The target is the 3-hydroxyacyl-[acyl-carrier-protein] dehydratase FabZ from Actinomycetes.

Target sequence: MTGTATGGTPTDATTSTNSPVRAVPEVVRRASADAGRPGLSSEVRFRIAPEEPVFAGHYPDFPIFPGVCVVECAHRAALATAPGAGTIELRALESARFIGPVFPGDVLTVRADWKPADGGWTYTATAATERGTSAKVRLGFRTEVTP

Starting minibinder sequence: SKDVSVKVEVIDGEVELTVKVTAESVPYLHEEMRKAFFGNPEMKKYPKETIKKHIKDFMYMFYYILGVKPSEEELKAIEQ

All structures here are computer models, and the effects on binding are predicted from them rather than measured.

After the binder mutations Val19 to Phe and Leu66 to Arg, predicted binding to the target is reduced. In the starting design, Val19 in the second strand lies against target Leu93 and shares a backbone hydrogen bond with target Ala96, while Leu66 in the second helix rests on target Leu90 and Ala92. The variant cannot be placed reliably on the target. Either a bulky ring or a charge could disturb this nonpolar patch, and the starting sequence remains the working design.

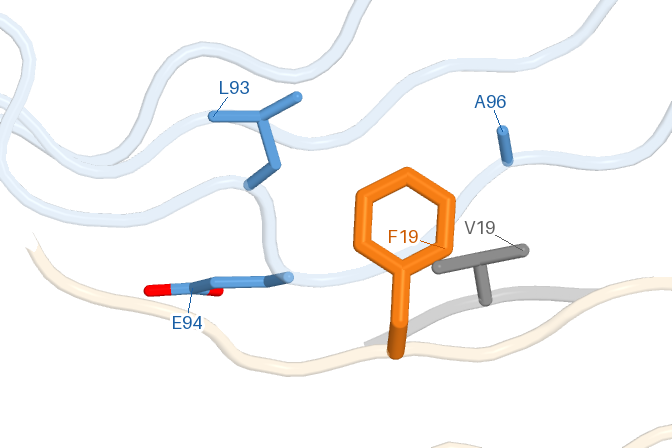
Val19 to Phe beside target Leu93, Glu94 and Ala96, with the old side chain gray, the new one orange and the target's residues blue. Here and below, any dashes link polar atoms that lie close in one sampled model; the description keeps to bonds found in a majority of the models.

Assuming the binder acquires Glu14 to Arg and Ile65 to Met, the complex is predicted to be more stable. On the second strand, Glu14 only grazes target Ile99, whereas Arg14 hydrogen-bonds to its backbone. On the second helix, Ile65 meets target Leu90, and the longer, flexible Met65 reaches target Val71 and His75 as well. The binder shifts, bringing its Val15 against target Pro63 and Ile64 and its Met43 against target Phe62, while its Leu66 leaves target Ala92. Either mutation may account for the gain, and both are carried forward.

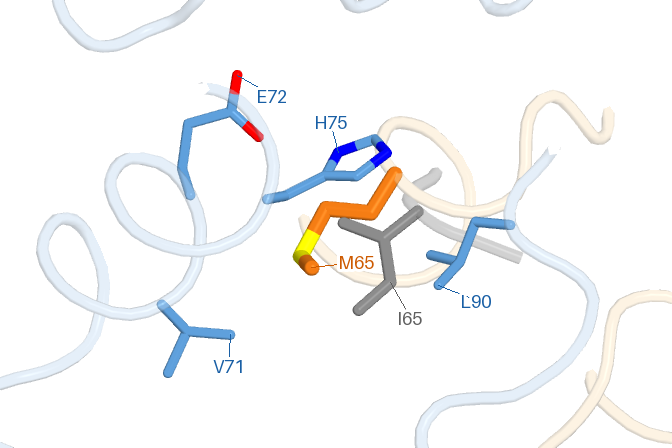
Ile65 to Met among target Val71, Glu72, His75 and Leu90.

Versus the working design, the variant with Ala23 to Gly and Met65 to Phe is predicted to be a far weaker binder. Binder Ala23 sits in a loop at the edge of target Arg91, and Met65 lies across target Val71, His75 and Leu90. No dependable arrangement emerges for the new complex. Glycine may loosen the loop, or a rigid ring may fit poorly where methionine can bend.

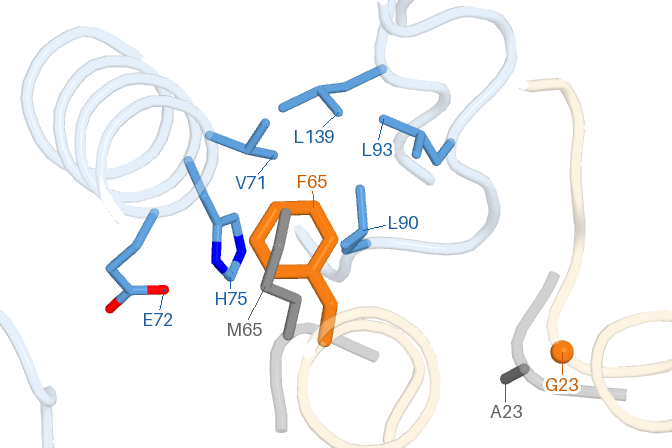
Met65 to Phe and Ala23 to Gly, with target residues including Val71, His75, Leu90 and Leu93.

Computed binding after Phe62 to Tyr, in the binder's second helix, is reduced. Both rings lie against target Leu93, but the binder moves, so that its Val15 loses target Pro63 and Ile64 and its Val19 loses target Leu93. The only addition is a hydroxyl group, which is plausibly hard to accommodate in these nonpolar surroundings. The working design keeps Phe62.

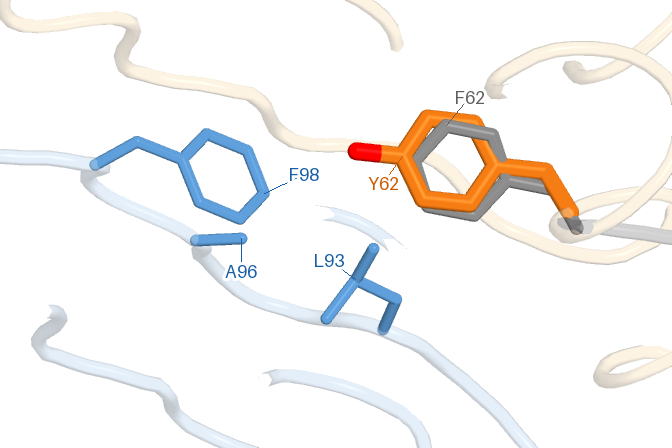
Binder Phe62 to Tyr near target Leu93, Ala96 and Phe98.

If the binder takes on Thr50 to Glu and Met65 to Phe, both in the second helix, the complex is expected to be less stable. Thr50 touches target Phe62, while Glu50 finds no lasting partner here. Phe65 retains target Val71 and Leu90 but gives up His75, and binder Val21 separates from target Leu93. Packing thins in several places, so this design alone cannot assign the loss to one mutation.

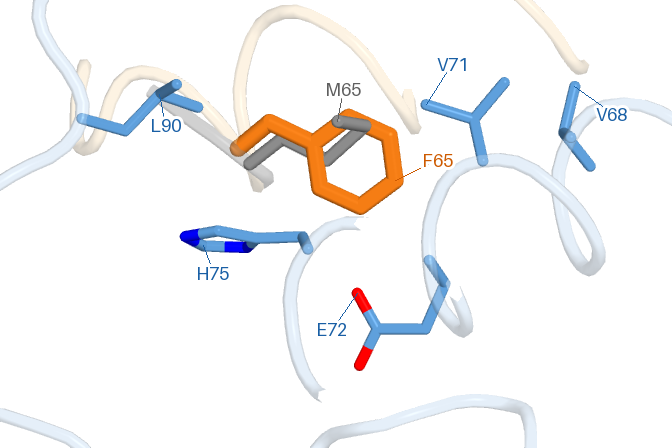
Met65 to Phe with target Val68, Val71, Glu72, His75 and Leu90.

Compared with the working design, the variant with Arg14 to Leu and Val15 to Tyr is modelled as the weaker binder. Leucine cannot supply the side-chain hydrogen bond that arginine offers the backbone of target Ile99, and tyrosine is much larger than the valine lying against target Pro63 and Ile64. Either could unsettle this end of the strand, but the variant's position on the target is too uncertain to tell.

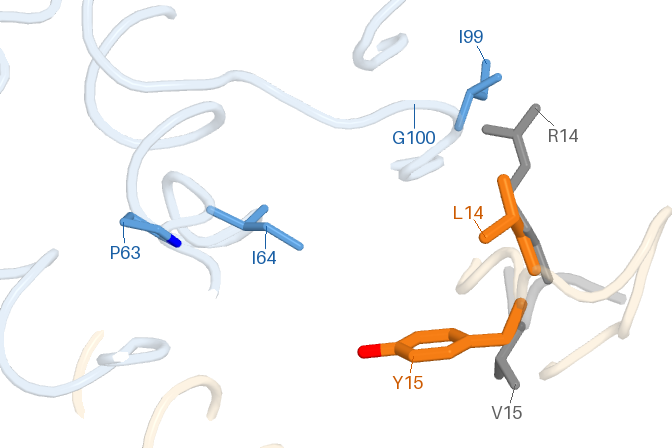
Val15 to Tyr and Arg14 to Leu beside target Pro63, Ile64, Ile99 and Gly100.

With Thr50 to Glu alone, predicted binding is improved. Glutamate lies against target Phe62 as threonine does, perhaps through the methylene groups beneath its charge. The binder resettles, its Met61 gaining target Cys69, while its Val15 leaves target Pro63 and Ile64 and its Met43 leaves target Phe62. These exchanges do not clearly explain the gain. The result does point to Phe65 as the liability in the earlier pairing with this mutation. Glu50 joins the working design.

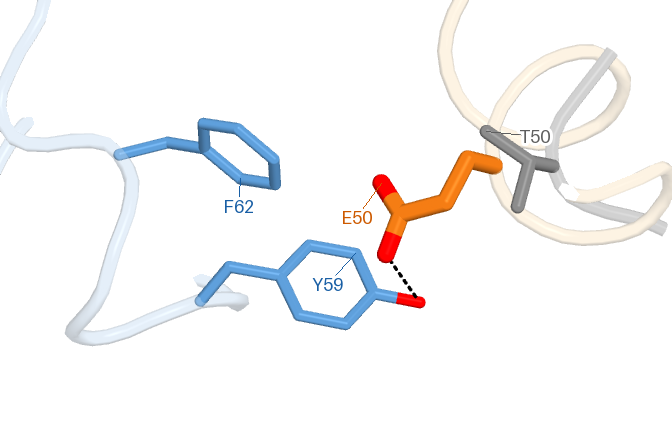
Thr50 to Glu next to target Tyr59 and Phe62.

Assuming the binder acquires Thr22 to Trp and Met65 to Thr, the modelled complex is far less stable. At the end of the second strand, Trp22 keeps threonine's contact with target Ala92 and adds Arg91. Met65, which now spans target Val71, Glu72 and Leu90, gives way to a short polar side chain that meets only His75. Binder Tyr64 gains target Asn18, and binder Met61 loses target Cys69. Poorer nonpolar coverage at position 65 is a likely cause, although the tryptophan may contribute.

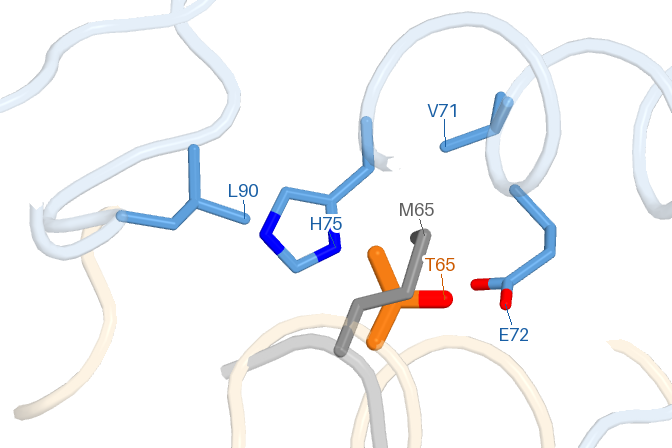
Met65 to Thr among target Val71, Glu72, His75 and Leu90.

Versus the working design, the variant with Phe58 to Trp and Tyr64 to Arg is expected to be the weaker binder. In the second helix, Trp58 keeps target Val68 and Phe98 and adds Val71, while Arg64 keeps target Pro20 and forms a salt bridge with Glu72. Binder Asp57 also reaches target Val68. However, binder Met61 trades target Pro20, Cys69 and Glu72 for Val71. The new contacts may come at the expense of this neighbor, and neither mutation is kept.

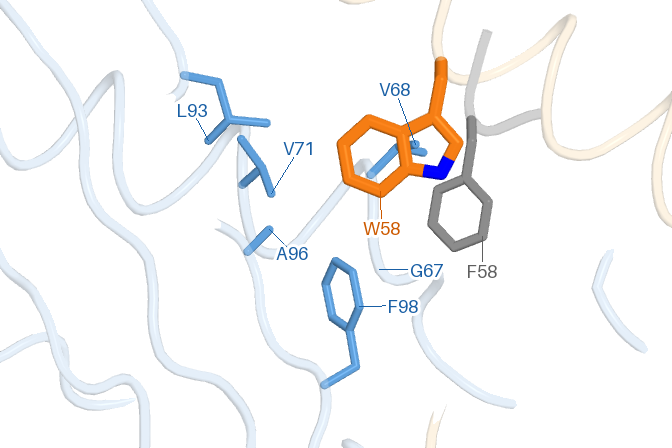
Phe58 to Trp with target residues including Val68, Val71, Leu93 and Phe98.

Predicted binding after Phe58 to Lys is greatly reduced. Lysine still lies against target Val68 and Phe98, and binder Glu24 gains a salt bridge with target Arg91, so the contacts alone do not explain the drop. The likely cost is chemical: a slender, charged side chain replaces a broad aromatic face between two hydrophobic residues.

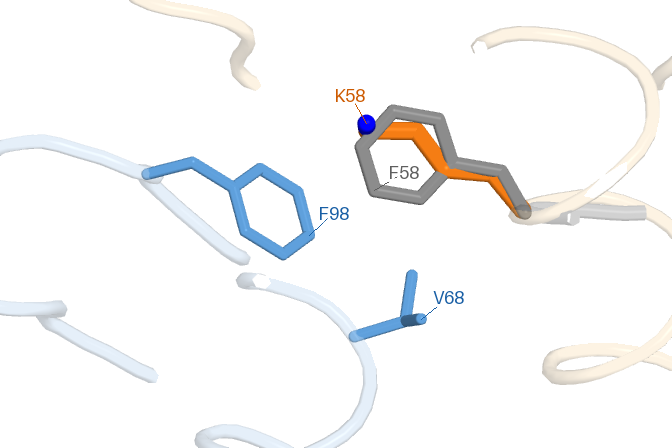
Phe58 to Lys beside target Val68 and Phe98.

Should the binder acquire Val19 to Ile, the complex is predicted to be about as stable as before. Isoleucine preserves the contact with target Leu93, though the backbone hydrogen bond to target Ala96 is no longer seen. Both residues are branched, nonpolar and well suited to a strand, which may explain the tolerance. The working design retains valine.

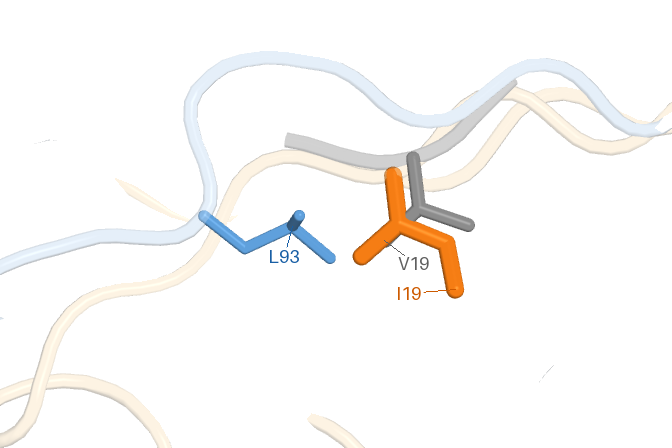
Val19 to Ile against target Leu93.

Set against the working design, the variant with Lys53 to Asn and Met65 to Ala is computed to be a much weaker binder. Lys53, in the second helix, leans on target His58 and hydrogen-bonds to it, whereas Asn53 has no consistent partner. Alanine only skims target Glu72, His75 and Leu90, where methionine covers Val71, Glu72 and Leu90. Binder Met61 also exchanges target Pro20 and Cys69 for Val71. As with threonine, position 65 seems underfilled, but the loss at His58 could matter too.

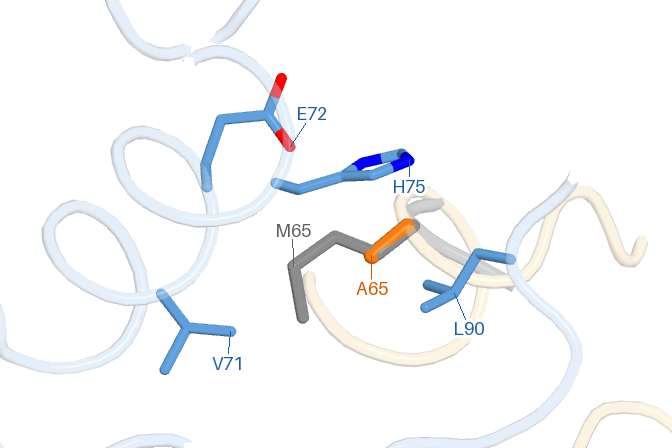
Met65 to Ala with target Val71, Glu72, His75 and Leu90.

After Ile11 to Met and Phe62 to Tyr, modelled binding is reduced. Ile11, in the binder's first strand, just brushes target Arg97, and methionine makes no persistent contact. Binder Tyr62 stays against target Leu93, so the contacts reveal little. The result agrees with that for tyrosine alone, and neither mutation is adopted.

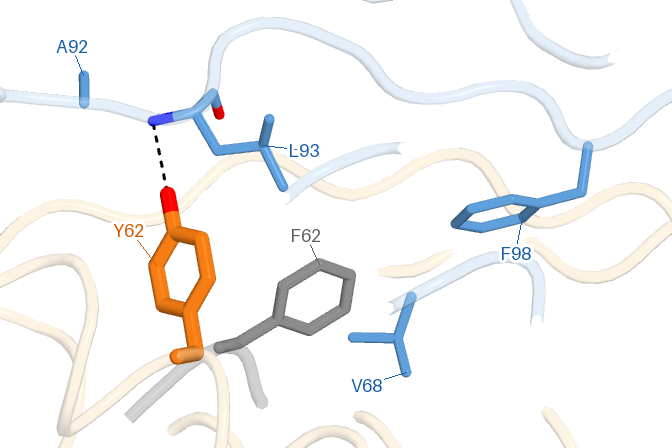
Binder Phe62 to Tyr with target Val68, Ala92, Leu93 and Phe98.

Assuming the binder acquires Lys53 to Ser and Phe62 to Leu, the complex is expected to be more stable. Serine gives up lysine's hydrogen bond and keeps only a faint contact with target His58, so that bond appears dispensable. Leucine meets target Leu93 just as phenylalanine does. A smaller aliphatic group may sit more comfortably there, but the contacts do not establish this or separate the two effects. Both mutations enter the working design.

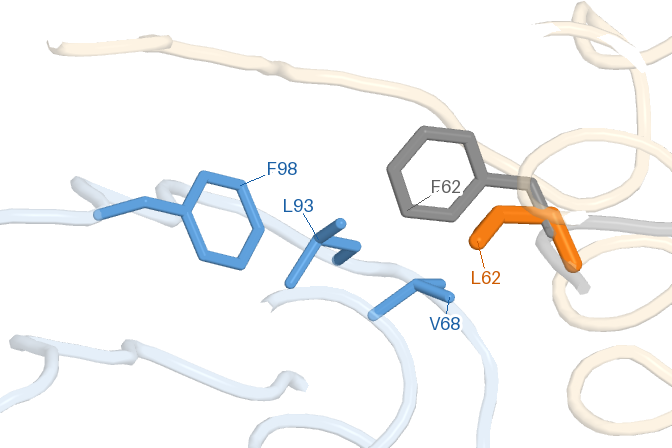
Binder Phe62 to Leu near target Val68, Leu93 and Phe98.

Versus the working design, the His54 to Tyr variant is predicted to be about an equally good binder. Neither side chain at this position in the second helix engages the target consistently. Binder Leu66 regains target Ala92 without an evident benefit, and His54 stays.

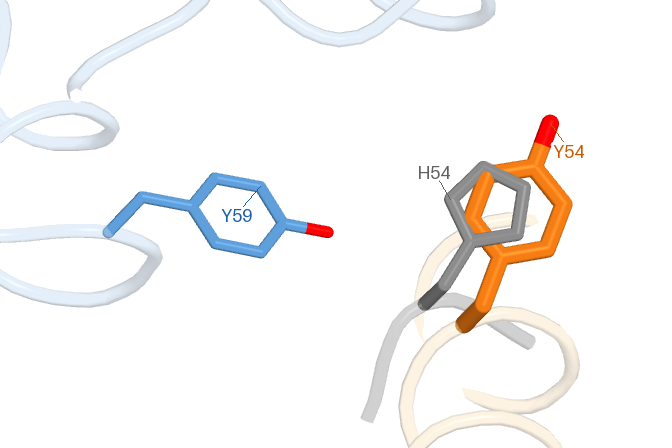
His54 to Tyr with target Tyr59.

Computed binding after Thr18 to Asn is essentially unchanged. From the second strand, threonine lightly touches target Ala96 and Arg97, and asparagine extends this glancing contact to Ser95. One small polar residue seems to serve as well as another here, and Thr18 is retained.

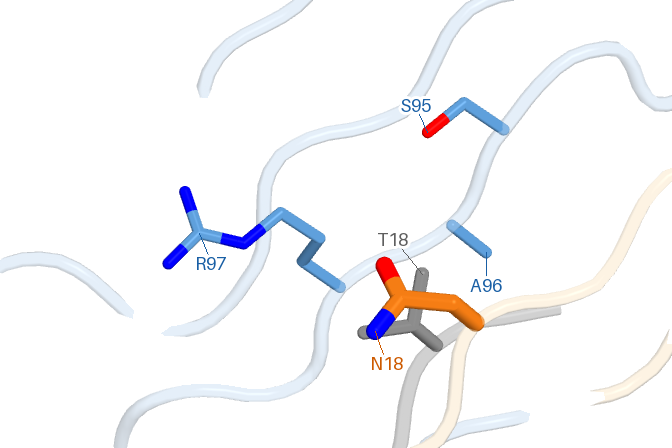
Thr18 to Asn alongside target Ser95, Ala96 and Arg97.

If the binder takes on Met61 to Ile and Met65 to Ile, the predicted complex is more stable. Ile61 holds target Pro20 and Val68 but releases Cys69 and Glu72. Ile65 holds target Val71, Glu72 and His75 but releases Leu90, and binder Leu62 loses target Leu93. The contacts therefore do not account for the gain. One possibility is that isoleucine, with fewer rotatable bonds, sacrifices less freedom on binding. Both mutations are carried forward, returning position 65 to its starting residue.

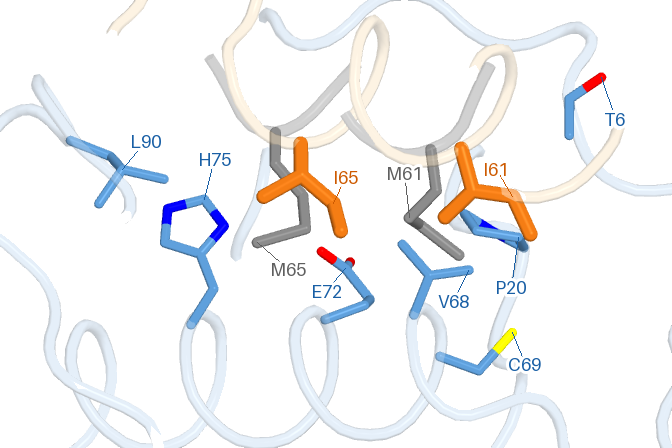
Met65 to Ile and Met61 to Ile, with target residues including Pro20, Val68, Cys69, Glu72, His75 and Leu90.

Relative to the working design, the variant with Thr18 to Trp and Tyr64 to His is modelled as a far weaker binder. Tryptophan presses against target Arg97, which threonine only grazes. Tyr64 lies along the target loop of Asn18, Ser19 and Pro20 and hydrogen-bonds to the Ser19 backbone. The shorter histidine keeps only Pro20 from that loop and bonds to target Glu72 instead. Lost loop contacts, added bulk on the strand, or both may be responsible.

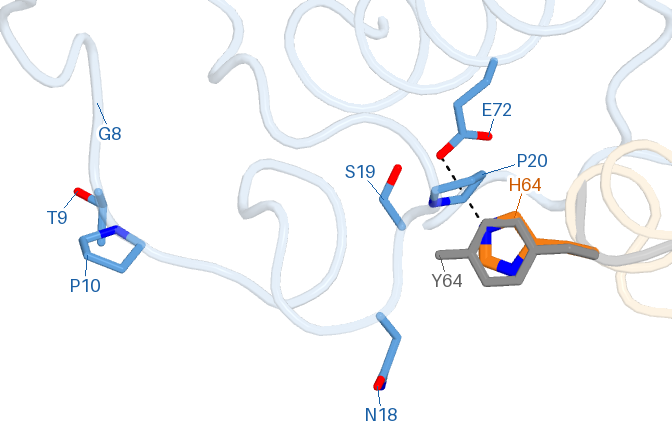
Tyr64 to His with target residues including Asn18, Ser19, Pro20 and Glu72.

Following Thr18 to Ile and Tyr60 to Trp, predicted binding is sharply reduced. Ile18 makes fuller contact with target Arg97, while neither aromatic residue at position 60 of the second helix has a regular target partner. Binder Glu9 gains a salt bridge with target Arg97, and binder His54 touches and hydrogen-bonds to target Tyr59, but binder Ile65 loses target Val71. These changes do not readily explain so large a drop. A hydrophobic residue may be unfavorable at position 18, though no design tests that alone, and both mutations are set aside.

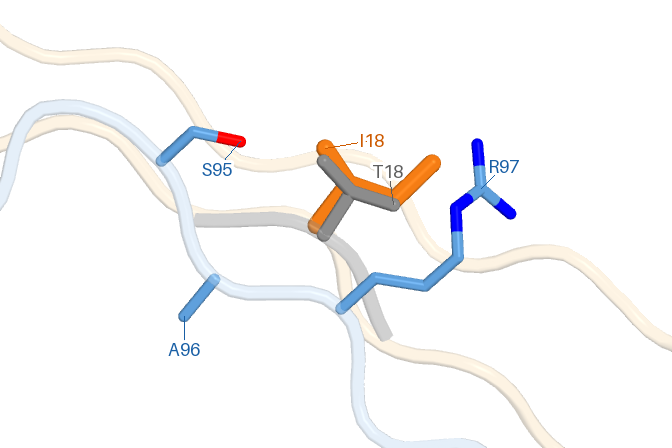
Thr18 to Ile alongside target Ser95, Ala96 and Arg97.

The best design overall carries Glu14 to Arg, Thr50 to Glu, Lys53 to Ser, Met61 to Ile and Phe62 to Leu. It is predicted to bind far better than the starting design, and its interface is modelled with confidence.

Final sequence: SKDVSVKVEVIDGRVELTVKVTAESVPYLHEEMRKAFFGNPEMKKYPKEEIKSHIKDFMYILYYILGVKPSEEELKAIEQ

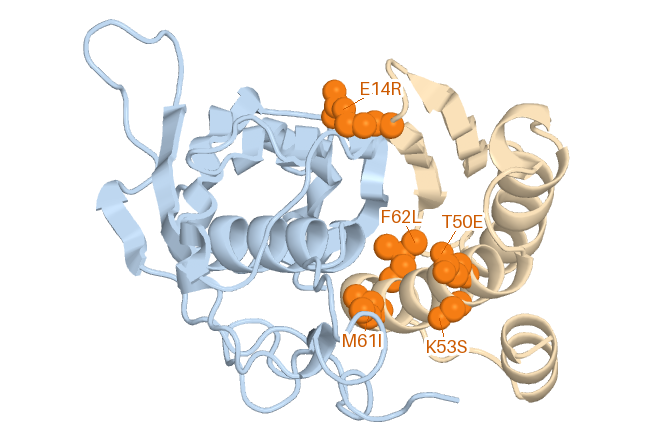
The whole final complex, with the target pale blue, the binder pale orange and the side chains that differ from the start as orange spheres.

The predictions favor a binder that pairs a strand with the target's strand and lays a helix alongside it. Binder Leu17, Val19, Val21 and Ala23 make backbone hydrogen bonds with target Phe98, Ala96, Leu93 and Arg91, respectively. The first three also supply aliphatic side chains to target Phe98 and Leu93, and isoleucine is tolerated at position 19. At either end, acidic binder residues Glu16 and Glu24 pair with target Arg97 and Arg91.

On the binder's helix, the favored residues are phenylalanine at 58 against target Val68 and Phe98, isoleucine at 61 against Pro20 and Val68, tyrosine at 64 along the loop from Asn18 to Pro20, isoleucine or methionine at 65 over Val71 and His75, and leucine at 66 against Leu90. Binder Glu50 helps on its own, whereas Arg14, Ser53, Ile61 and Leu62 are supported only as members of pairs.

The predictions argue most directly against lysine at binder position 58, tyrosine at 62 and phenylalanine at 65. Paired mutations suggest, less firmly, avoiding small residues at 65, replacements for Tyr64, hydrophobic residues at 18 and larger aromatic groups at 15, 19 or 58. Across these designs, predicted binding appears to depend more on the size and polarity of each side chain than on how many target residues it touches.